# Mutating a minibinder against a bacterial N-acetyltransferase domain-containing protein

Target sequence: MNIILETKRTYLRELTVADAKSFYDLNLDEEVIKFTGDVAFASINHAKEFLENYDHYQKYGIGRWAVIHKESQEFLGWCGIKFTPKNNEYDIGFRFFKKYWNKGFATETAKACVDYGLKTLELPKIVGRAMKANKASIKVLEKIGLQYEHDFDFDGNVGVIYSTKKIC

Starting minibinder: SMKEELLEILKEVDPEFYEEVKDMENVTPAHLFLYLLKYAYKYIESEEEREKALEKLTKFAEKHGRSWRYEGGNVIIR

Structure prediction before any mutation:
Amino acid sequence: MNIILETKRTYLRELTVADAKSFYDLNLDEEVIKFTGDVAFASINHAKEFLENYDHYQKYGIGRWAVIHKESQEFLGWCGIKFTPKNNEYDIGFRFFKKYWNKGFATETAKACVDYGLKTLELPKIVGRAMKANKASIKVLEKIGLQYEHDFDFDGNVGVIYSTKKIC
Amino acid sequence: SMKEELLEILKEVDPEFYEEVKDMENVTPAHLFLYLLKYAYKYIESEEEREKALEKLTKFAEKHGRSWRYEGGNVIIR
């Protein structure tokens, strides 16, 4: 078991192709993907192909991680730090099954990921990007300590950028 | 500096990533160290080249008071 991080109720590990069914189901829910700009996978096999091609761990040593509930071993969603070299940017992102919303899992896991980035990787700054209309995600970003910076174009929608304001 | 030392190792091990990040202020020594360790354990196919990379990273770690564990296919740095 490749545990990246552990929280009170969860542990985080790399996504694998064994997650294809869960990953498909997560992204099938229109409410879950409403503000993401993504479309649902056409099939479990397409979700499997996405996971096979997800090379962020190989390329950068970090990425979006599966969030696993310790006691039930259920797949809750994903959370993690992504590096975008073009923008010289590290970002926190998360996505959870709707049945796990409003139970503090996103805050719990995203806070742990941000702490890992700031304390272990000593990153000077981590951002969070969301559509402005996505009030739930914005609230999580605020709870984990990020502060509003500015708006940006989120694929033709109004987006917001929050950040940790770490000075290097 | 620590970063310059790790970038020199990166240049030998993964020149493509080196070119991508060599001038980026936000990429830290800790991130480069984690990356190089994971790359050496998981993505260098030649046993000889992997041992060379790990030897350099071990010397870096001893010099700068860093450590790591490789456990269950994952690298954990300190």
């Amino acid at each position: 078991m490749n545990i990246i991080l552990e929280t009170k109720r969860t542990y985080l590990r790399e996504l694998t192709v064994a997650d294809a069914k869960s990953f498909y189901d997560l992204n099938l829910d229109e409410e879950v993907i409403k503000f993401t700009g993504d479309v649902a996978f056409a099939s479990i096999n397409h979700a499997k192909e996405f996971l096979e091609n997800y090379d962020h761990y190989q390329k950068y040593g970090i990425g979006r991680w599966a969030v696993i509930h310790k006691e039930s071993q259920e797949f809750l969603g994903w959370c993690g730090i992504k590096f975008t070299p073009k923008n010289n940017e590290y970002d926190i992102g998360f996505r959870f099954f709707k049945k796990y919303w409003n139970k503090g899992f996103a805050t719990e896991t995203a806070k742990a990921c941000v702490d890992y980035g700031l304390k272990t990787l000593e990153l000077p700054k981590i951002v969070g990007r969301a559509m402005k209309a996505n009030k739930a995600s914005i609230k999580v970003l605020e709870k984990i300590g990020l502060q509003y910076e500015h708006d940006f174009d989120f694929d033709g929608n109004v987006g917001v950028i929050y950040s940790t304001k770490k000075i290097c | 500096s620590m970063k310059e030392e790790l970038l020199e190792i990166l240049k030998e091990v993964d020149p493509e990533f080196y070119e991508e990040v060599k001038d980026m202020e936000n990429v830290t020594p800790a991130h480069l160290f984690l990356y190089l360790l994971k790359y050496a354990y998981k993505y260098i196919e030649s046993e000889e080249e992997r041992e060379k990379a790990l030897e350099k990273l071990t010397k870096f770690a001893e010099k700068h008071g860093r450590s790591w564990r490789y456990e269950g296919g994952n690298v954990i740095i300190r």

Every structure and outcome here is a computed prediction, and no binding has been measured.

## Design 1

Q: With the starting minibinder as the reference, what follows from mutating leucine 7 to lysine in helix 1 and alanine 30 to lysine in helix 3?

A: A much weaker binder is expected, and no reliable binding arrangement emerges. Leu7 has no lasting target contact, while Ala30 nestles against the target's Leu121 and Glu122. Lysine may crowd that spot or unsettle the binder's fold at position 7, but the effects cannot be separated.

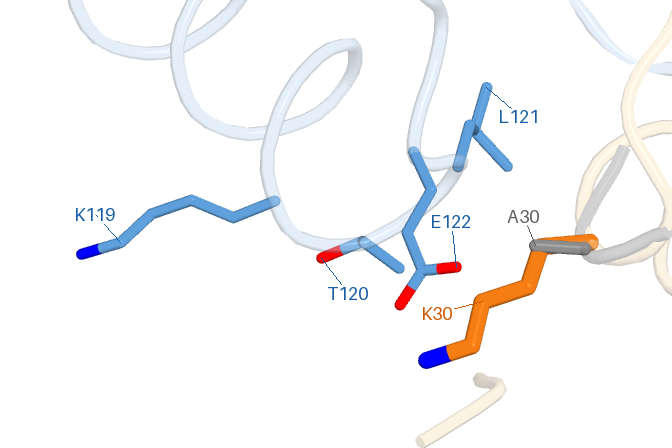
Alanine 30 to lysine near target Thr120, Leu121 and Glu122, with the old side chain gray, the new one orange and the target blue. Here and below, any dashes link polar atoms that lie close in one sampled model; a bond that most other predictions lack is treated as absent in the text.

## Design 2

Q: What does mutating leucine 34 to histidine in helix 3 do?

A: This design is expected to bind far more weakly, and its placement becomes uncertain. Leu34 makes a hydrophobic contact with the target's Leu121, for which a polar ring is probably a poor substitute.

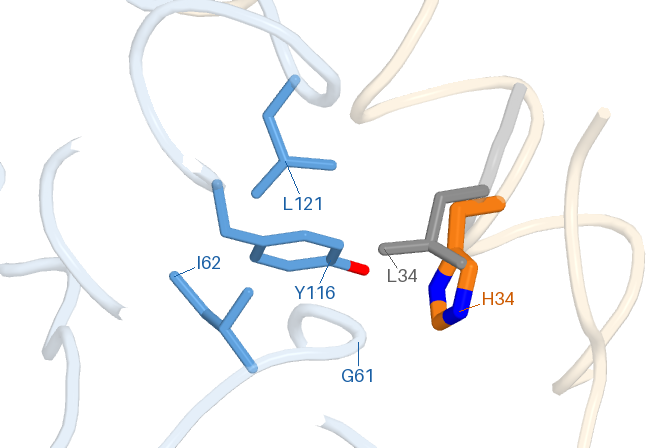
Leucine 34 to histidine beside target Ile62, Tyr116 and Leu121.

## Design 3

Q: How does tyrosine 35 to phenylalanine, also in helix 3, fare?

A: It is expected to be a much stronger binder and becomes the reference. Both rings lie against the target's Lys59 and Tyr60. Elsewhere, binder Lys38 gains a hydrogen bond to the backbone of target Gly61, and binder Asn74 meets target Ile4. Removing the hydroxyl may let the helix settle more favorably, though the ring's unchanged partners do not explain the gain.

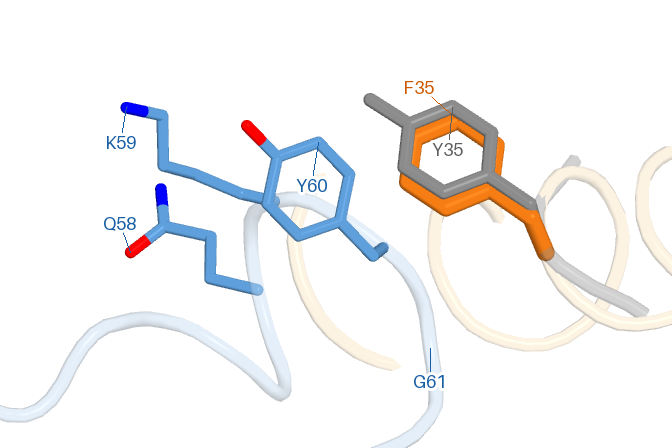
Tyrosine 35 to phenylalanine beside target Lys59 and Tyr60.

## Design 4

Q: What if threonine 28 to tryptophan, in the loop before helix 3, accompanies phenylalanine 35 to serine?

A: Expect a far weaker binder, with no dependable position on the target. In the reference, Thr28 hydrogen-bonds to the backbone of target Leu121 and rests against target Leu123. Tryptophan adds considerable bulk there, while serine removes the ring beside target Lys59 and Tyr60. Either could be responsible.

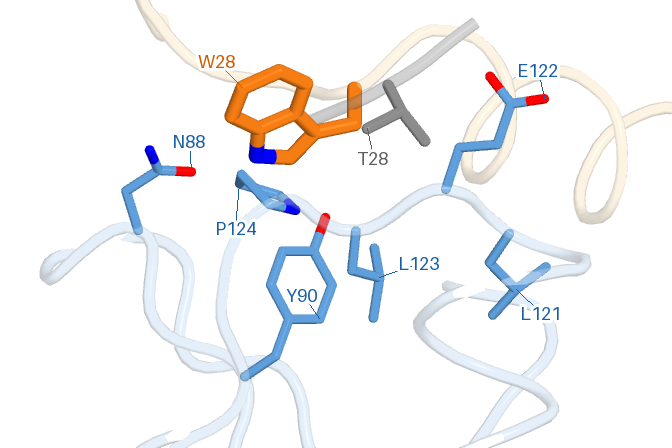
Threonine 28 to tryptophan near target Leu121, Glu122 and Leu123.

## Design 5

Q: How does helix 3 respond to leucine 34 to valine together with lysine 38 to glutamate?

A: The pair is expected to make a much weaker binder. Val34 still reaches target Leu121, but Glu38 loses lysine's hydrogen bond to the backbone of target Gly61 and only grazes that residue and target Tyr116. Binder Asn74 picks up a contact with target Asn2. Glutamate cannot donate the lost bond, a plausible cause, although the shorter valine may contribute.

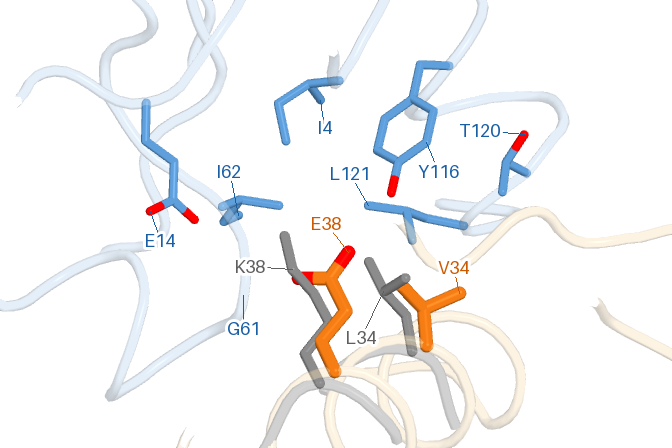
Leucine 34 to valine and lysine 38 to glutamate near target Gly61, Tyr116 and Leu121.

## Design 6

Q: What about the loop mutation threonine 28 to leucine alone?

A: A far weaker binder is expected, and the complex can no longer be modelled with confidence. Leucine might seem suited to the target's Leu123, but it is larger than threonine and lacks a hydroxyl to offer the backbone of target Leu121. Size, hydrogen bonding or both may matter.

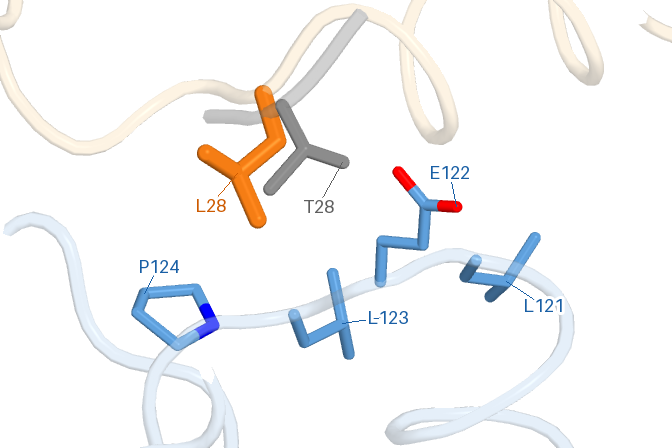
Threonine 28 to leucine beside target Leu121 and Leu123.

## Design 7

Q: What comes of glutamate 25 to asparagine in that loop, plus leucine 34 to glycine in helix 3?

A: This design is expected to be a much weaker binder, with its placement in doubt. Glu25 only brushes target Asn88. Glycine removes the side chain that meets target Leu121 and tends to destabilize helices, making it the likelier cause, though it is not tested alone.

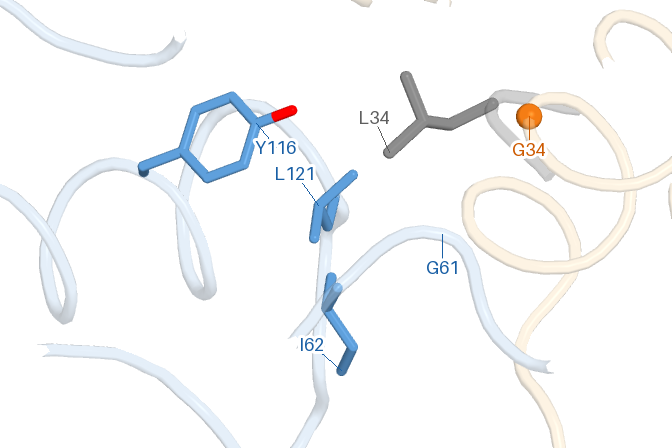
Leucine 34 to glycine near target Ile62, Tyr116 and Leu121.

## Design 8

Q: What happens with lysine 42 to arginine in helix 3 and lysine 52 to arginine in helix 4?

A: The result is expected to be a stronger binder, so both mutations join the reference. Arg42 keeps lysine's salt bridge with target Glu14, while neither residue at position 52 steadily contacts the target. Arginine's broad charged group may engage the carboxylate better, but neither mutation can be credited alone.

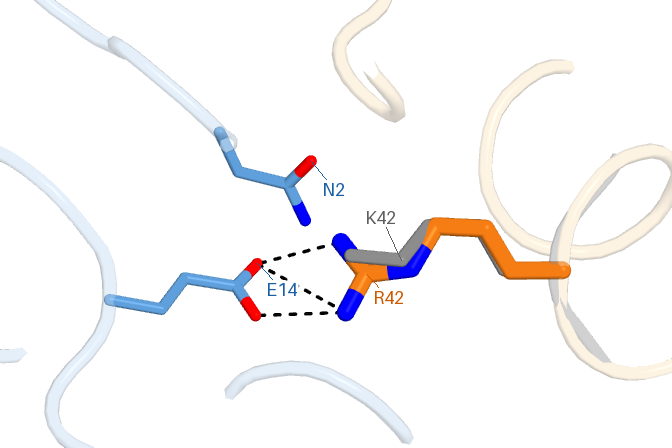
Lysine 42 to arginine near target Asn2 and Glu14.

## Design 9

Q: And arginine 42 to leucine, at that same helix 3 position?

A: A weaker binder is expected. The salt bridge with target Glu14 disappears, and leucine finds no lasting contact in its place. Since lysine and arginine both form the bridge, positive charge appears to be the useful feature.

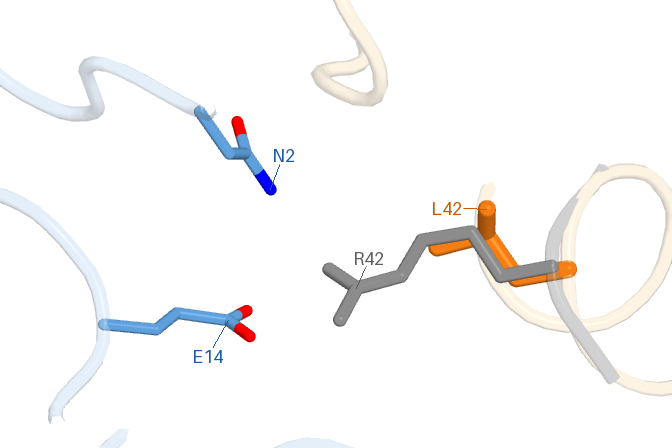
Arginine 42 to leucine near target Asn2 and Glu14.

## Design 10

Q: How does the loop take threonine 28 to phenylalanine?

A: This is expected to be a far weaker binder, and no trustworthy arrangement is found. Like leucine, phenylalanine adds bulk where threonine meets target Leu123, and its side chain cannot hydrogen-bond to the backbone of target Leu121. The site seems to prefer something small and polar.

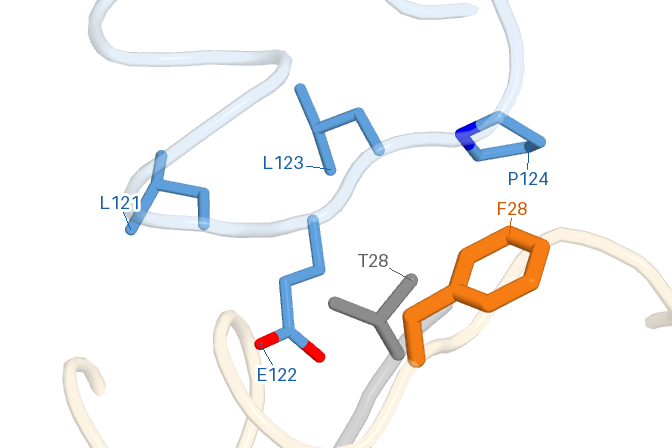
Threonine 28 to phenylalanine beside target Leu121 and Leu123.

## Design 11

Q: What is the effect of phenylalanine 35 to methionine in helix 3?

A: The design is expected to be a weaker binder. Met35 keeps the contact with target Tyr60 but loses target Lys59, and a new backbone hydrogen bond from binder Asn26 to target Asn88 does not make up the difference. A flexible chain may cover this surface less well than a flat ring.

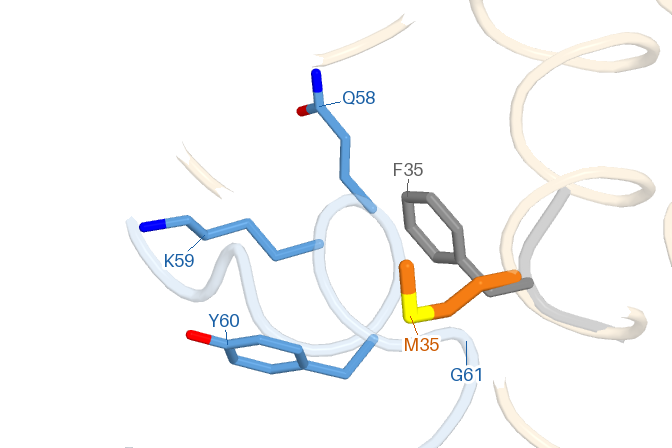
Phenylalanine 35 to methionine beside target Lys59 and Tyr60.

## Design 12

Q: What results from valine 27 to isoleucine in the loop, combined with phenylalanine 35 to histidine in helix 3?

A: An about equally strong binder is expected, and the reference stays. Ile27 retains valine's contact with target Phe83, and His35 still lies against target Lys59 and Tyr60. Binder Glu20 also settles against target Tyr60, binder Asn26 adds a backbone hydrogen bond to target Asn88, and binder Arg66 forms a salt bridge with target Glu122. A compact ring may suffice at position 35, though the mutations could offset each other.

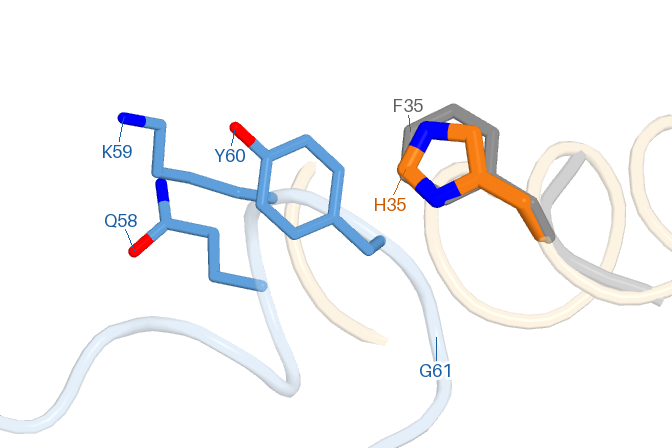
Phenylalanine 35 to histidine beside target Lys59 and Tyr60.

## Design 13

Q: Where does the loop mutation asparagine 26 to isoleucine lead?

A: It is expected to be a comparable binder and is not carried forward. Ile26 gives up the hydrogen bond to the backbone of target Asn88, but still touches that residue and target Pro124 while also reaching target Tyr90. Binder Met24 gains target Phe83. The added packing may balance the lost bond, or the bond may matter little.

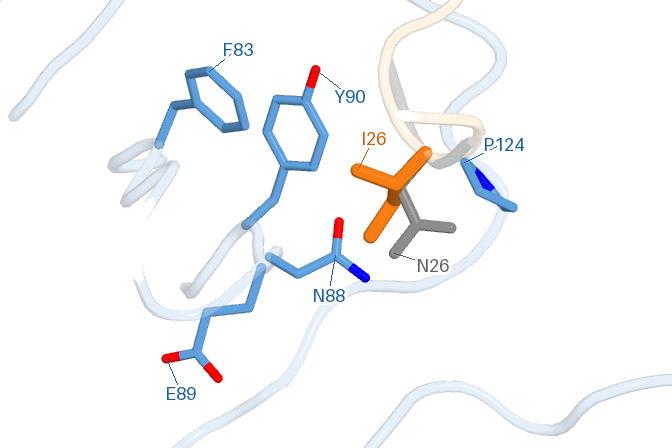
Asparagine 26 to isoleucine near target Asn88, Tyr90 and Pro124.

## Design 14

Q: How do two loop mutations, threonine 28 to lysine and glycine 73 to histidine, fare together?

A: They are expected to give a much weaker binder that cannot be reliably placed. Gly73 only skims target Asn2, though replacing a loop glycine can strain the backbone. Long, charged lysine probably fits poorly where threonine meets target Leu121 and Leu123. That agrees with the other substitutions at position 28, but histidine may share the blame.

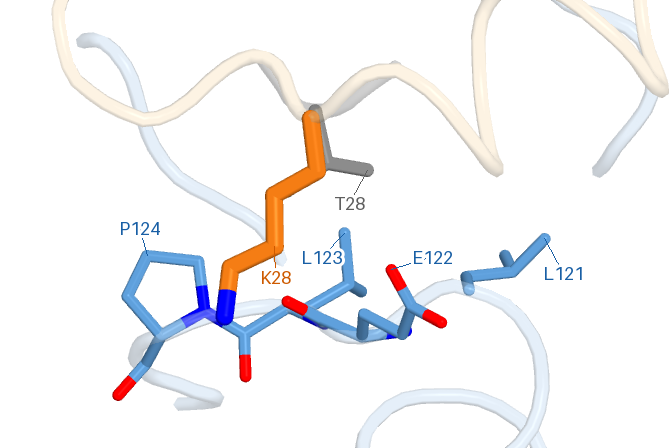
Threonine 28 to lysine near target Leu121 and Leu123, with the variant laid onto the earlier design's pose.

## Design 15

Q: What does asparagine 26 to aspartate do in the loop before helix 3?

A: The design is expected to be a similarly strong binder, leaving the reference in place. Asp26 stays against target Asn88 and Pro124 but loses the hydrogen bond to that asparagine's backbone. Together with the isoleucine result, this suggests the bond is dispensable.

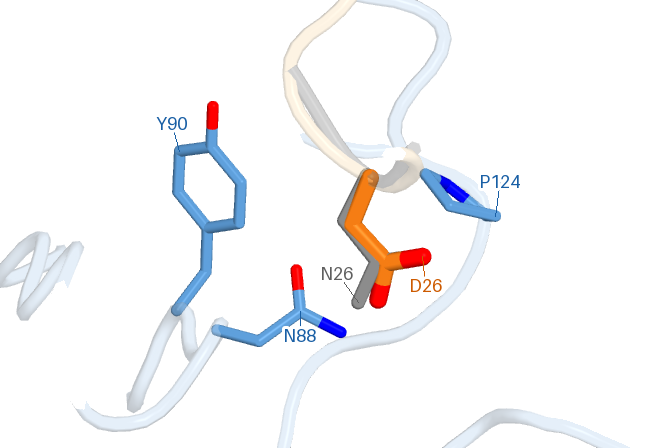
Asparagine 26 to aspartate near target Asn88 and Pro124.

## The resulting minibinder

Design 8 is the best overall, carrying tyrosine 35 to phenylalanine, lysine 42 to arginine and lysine 52 to arginine. It is expected to be a much stronger binder than the start, and its interface is modelled with confidence.

Final sequence: SMKEELLEILKEVDPEFYEEVKDMENVTPAHLFLFLLKYAYRYIESEEERERALEKLTKFAEKHGRSWRYEGGNVIIR

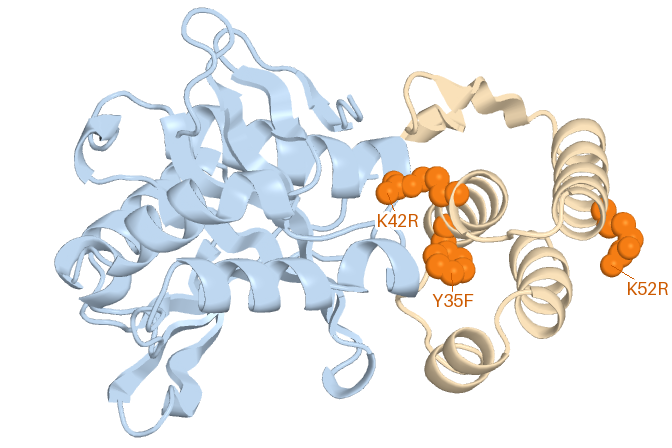
The whole final complex, with the target pale blue, the binder pale orange and side chains that differ from the start as orange spheres.

## What the target wants

The predictions favor a binder anchored by helix 3 and the loop before it. At target Leu121 and Leu123, they favor small, hydrogen-bonding Thr28 with hydrophobic Leu34 alongside. Every design that replaces either fares far worse, as does the one replacing nearby Ala30, though many carry a second mutation.

Against target Lys59 and Tyr60, binder position 35 does best with a compact ring: phenylalanine, or possibly histidine. Binder Lys38 supplies a hydrogen-bond donor for the backbone of target Gly61, and position 42 needs a positive charge for target Glu14.

Binder Phe17, Val21 and Val27 cover target Phe83, and binder His31 hydrogen-bonds to target Tyr90 and the backbone of target Tyr60, but none is tested alone. Binder position 26 tolerates polar, acidic or hydrophobic side chains.

The predictions argue against bulk at binder position 28, histidine or glycine at 34, tyrosine or methionine at 35, leucine at 42 and, less certainly, a negative charge at 38.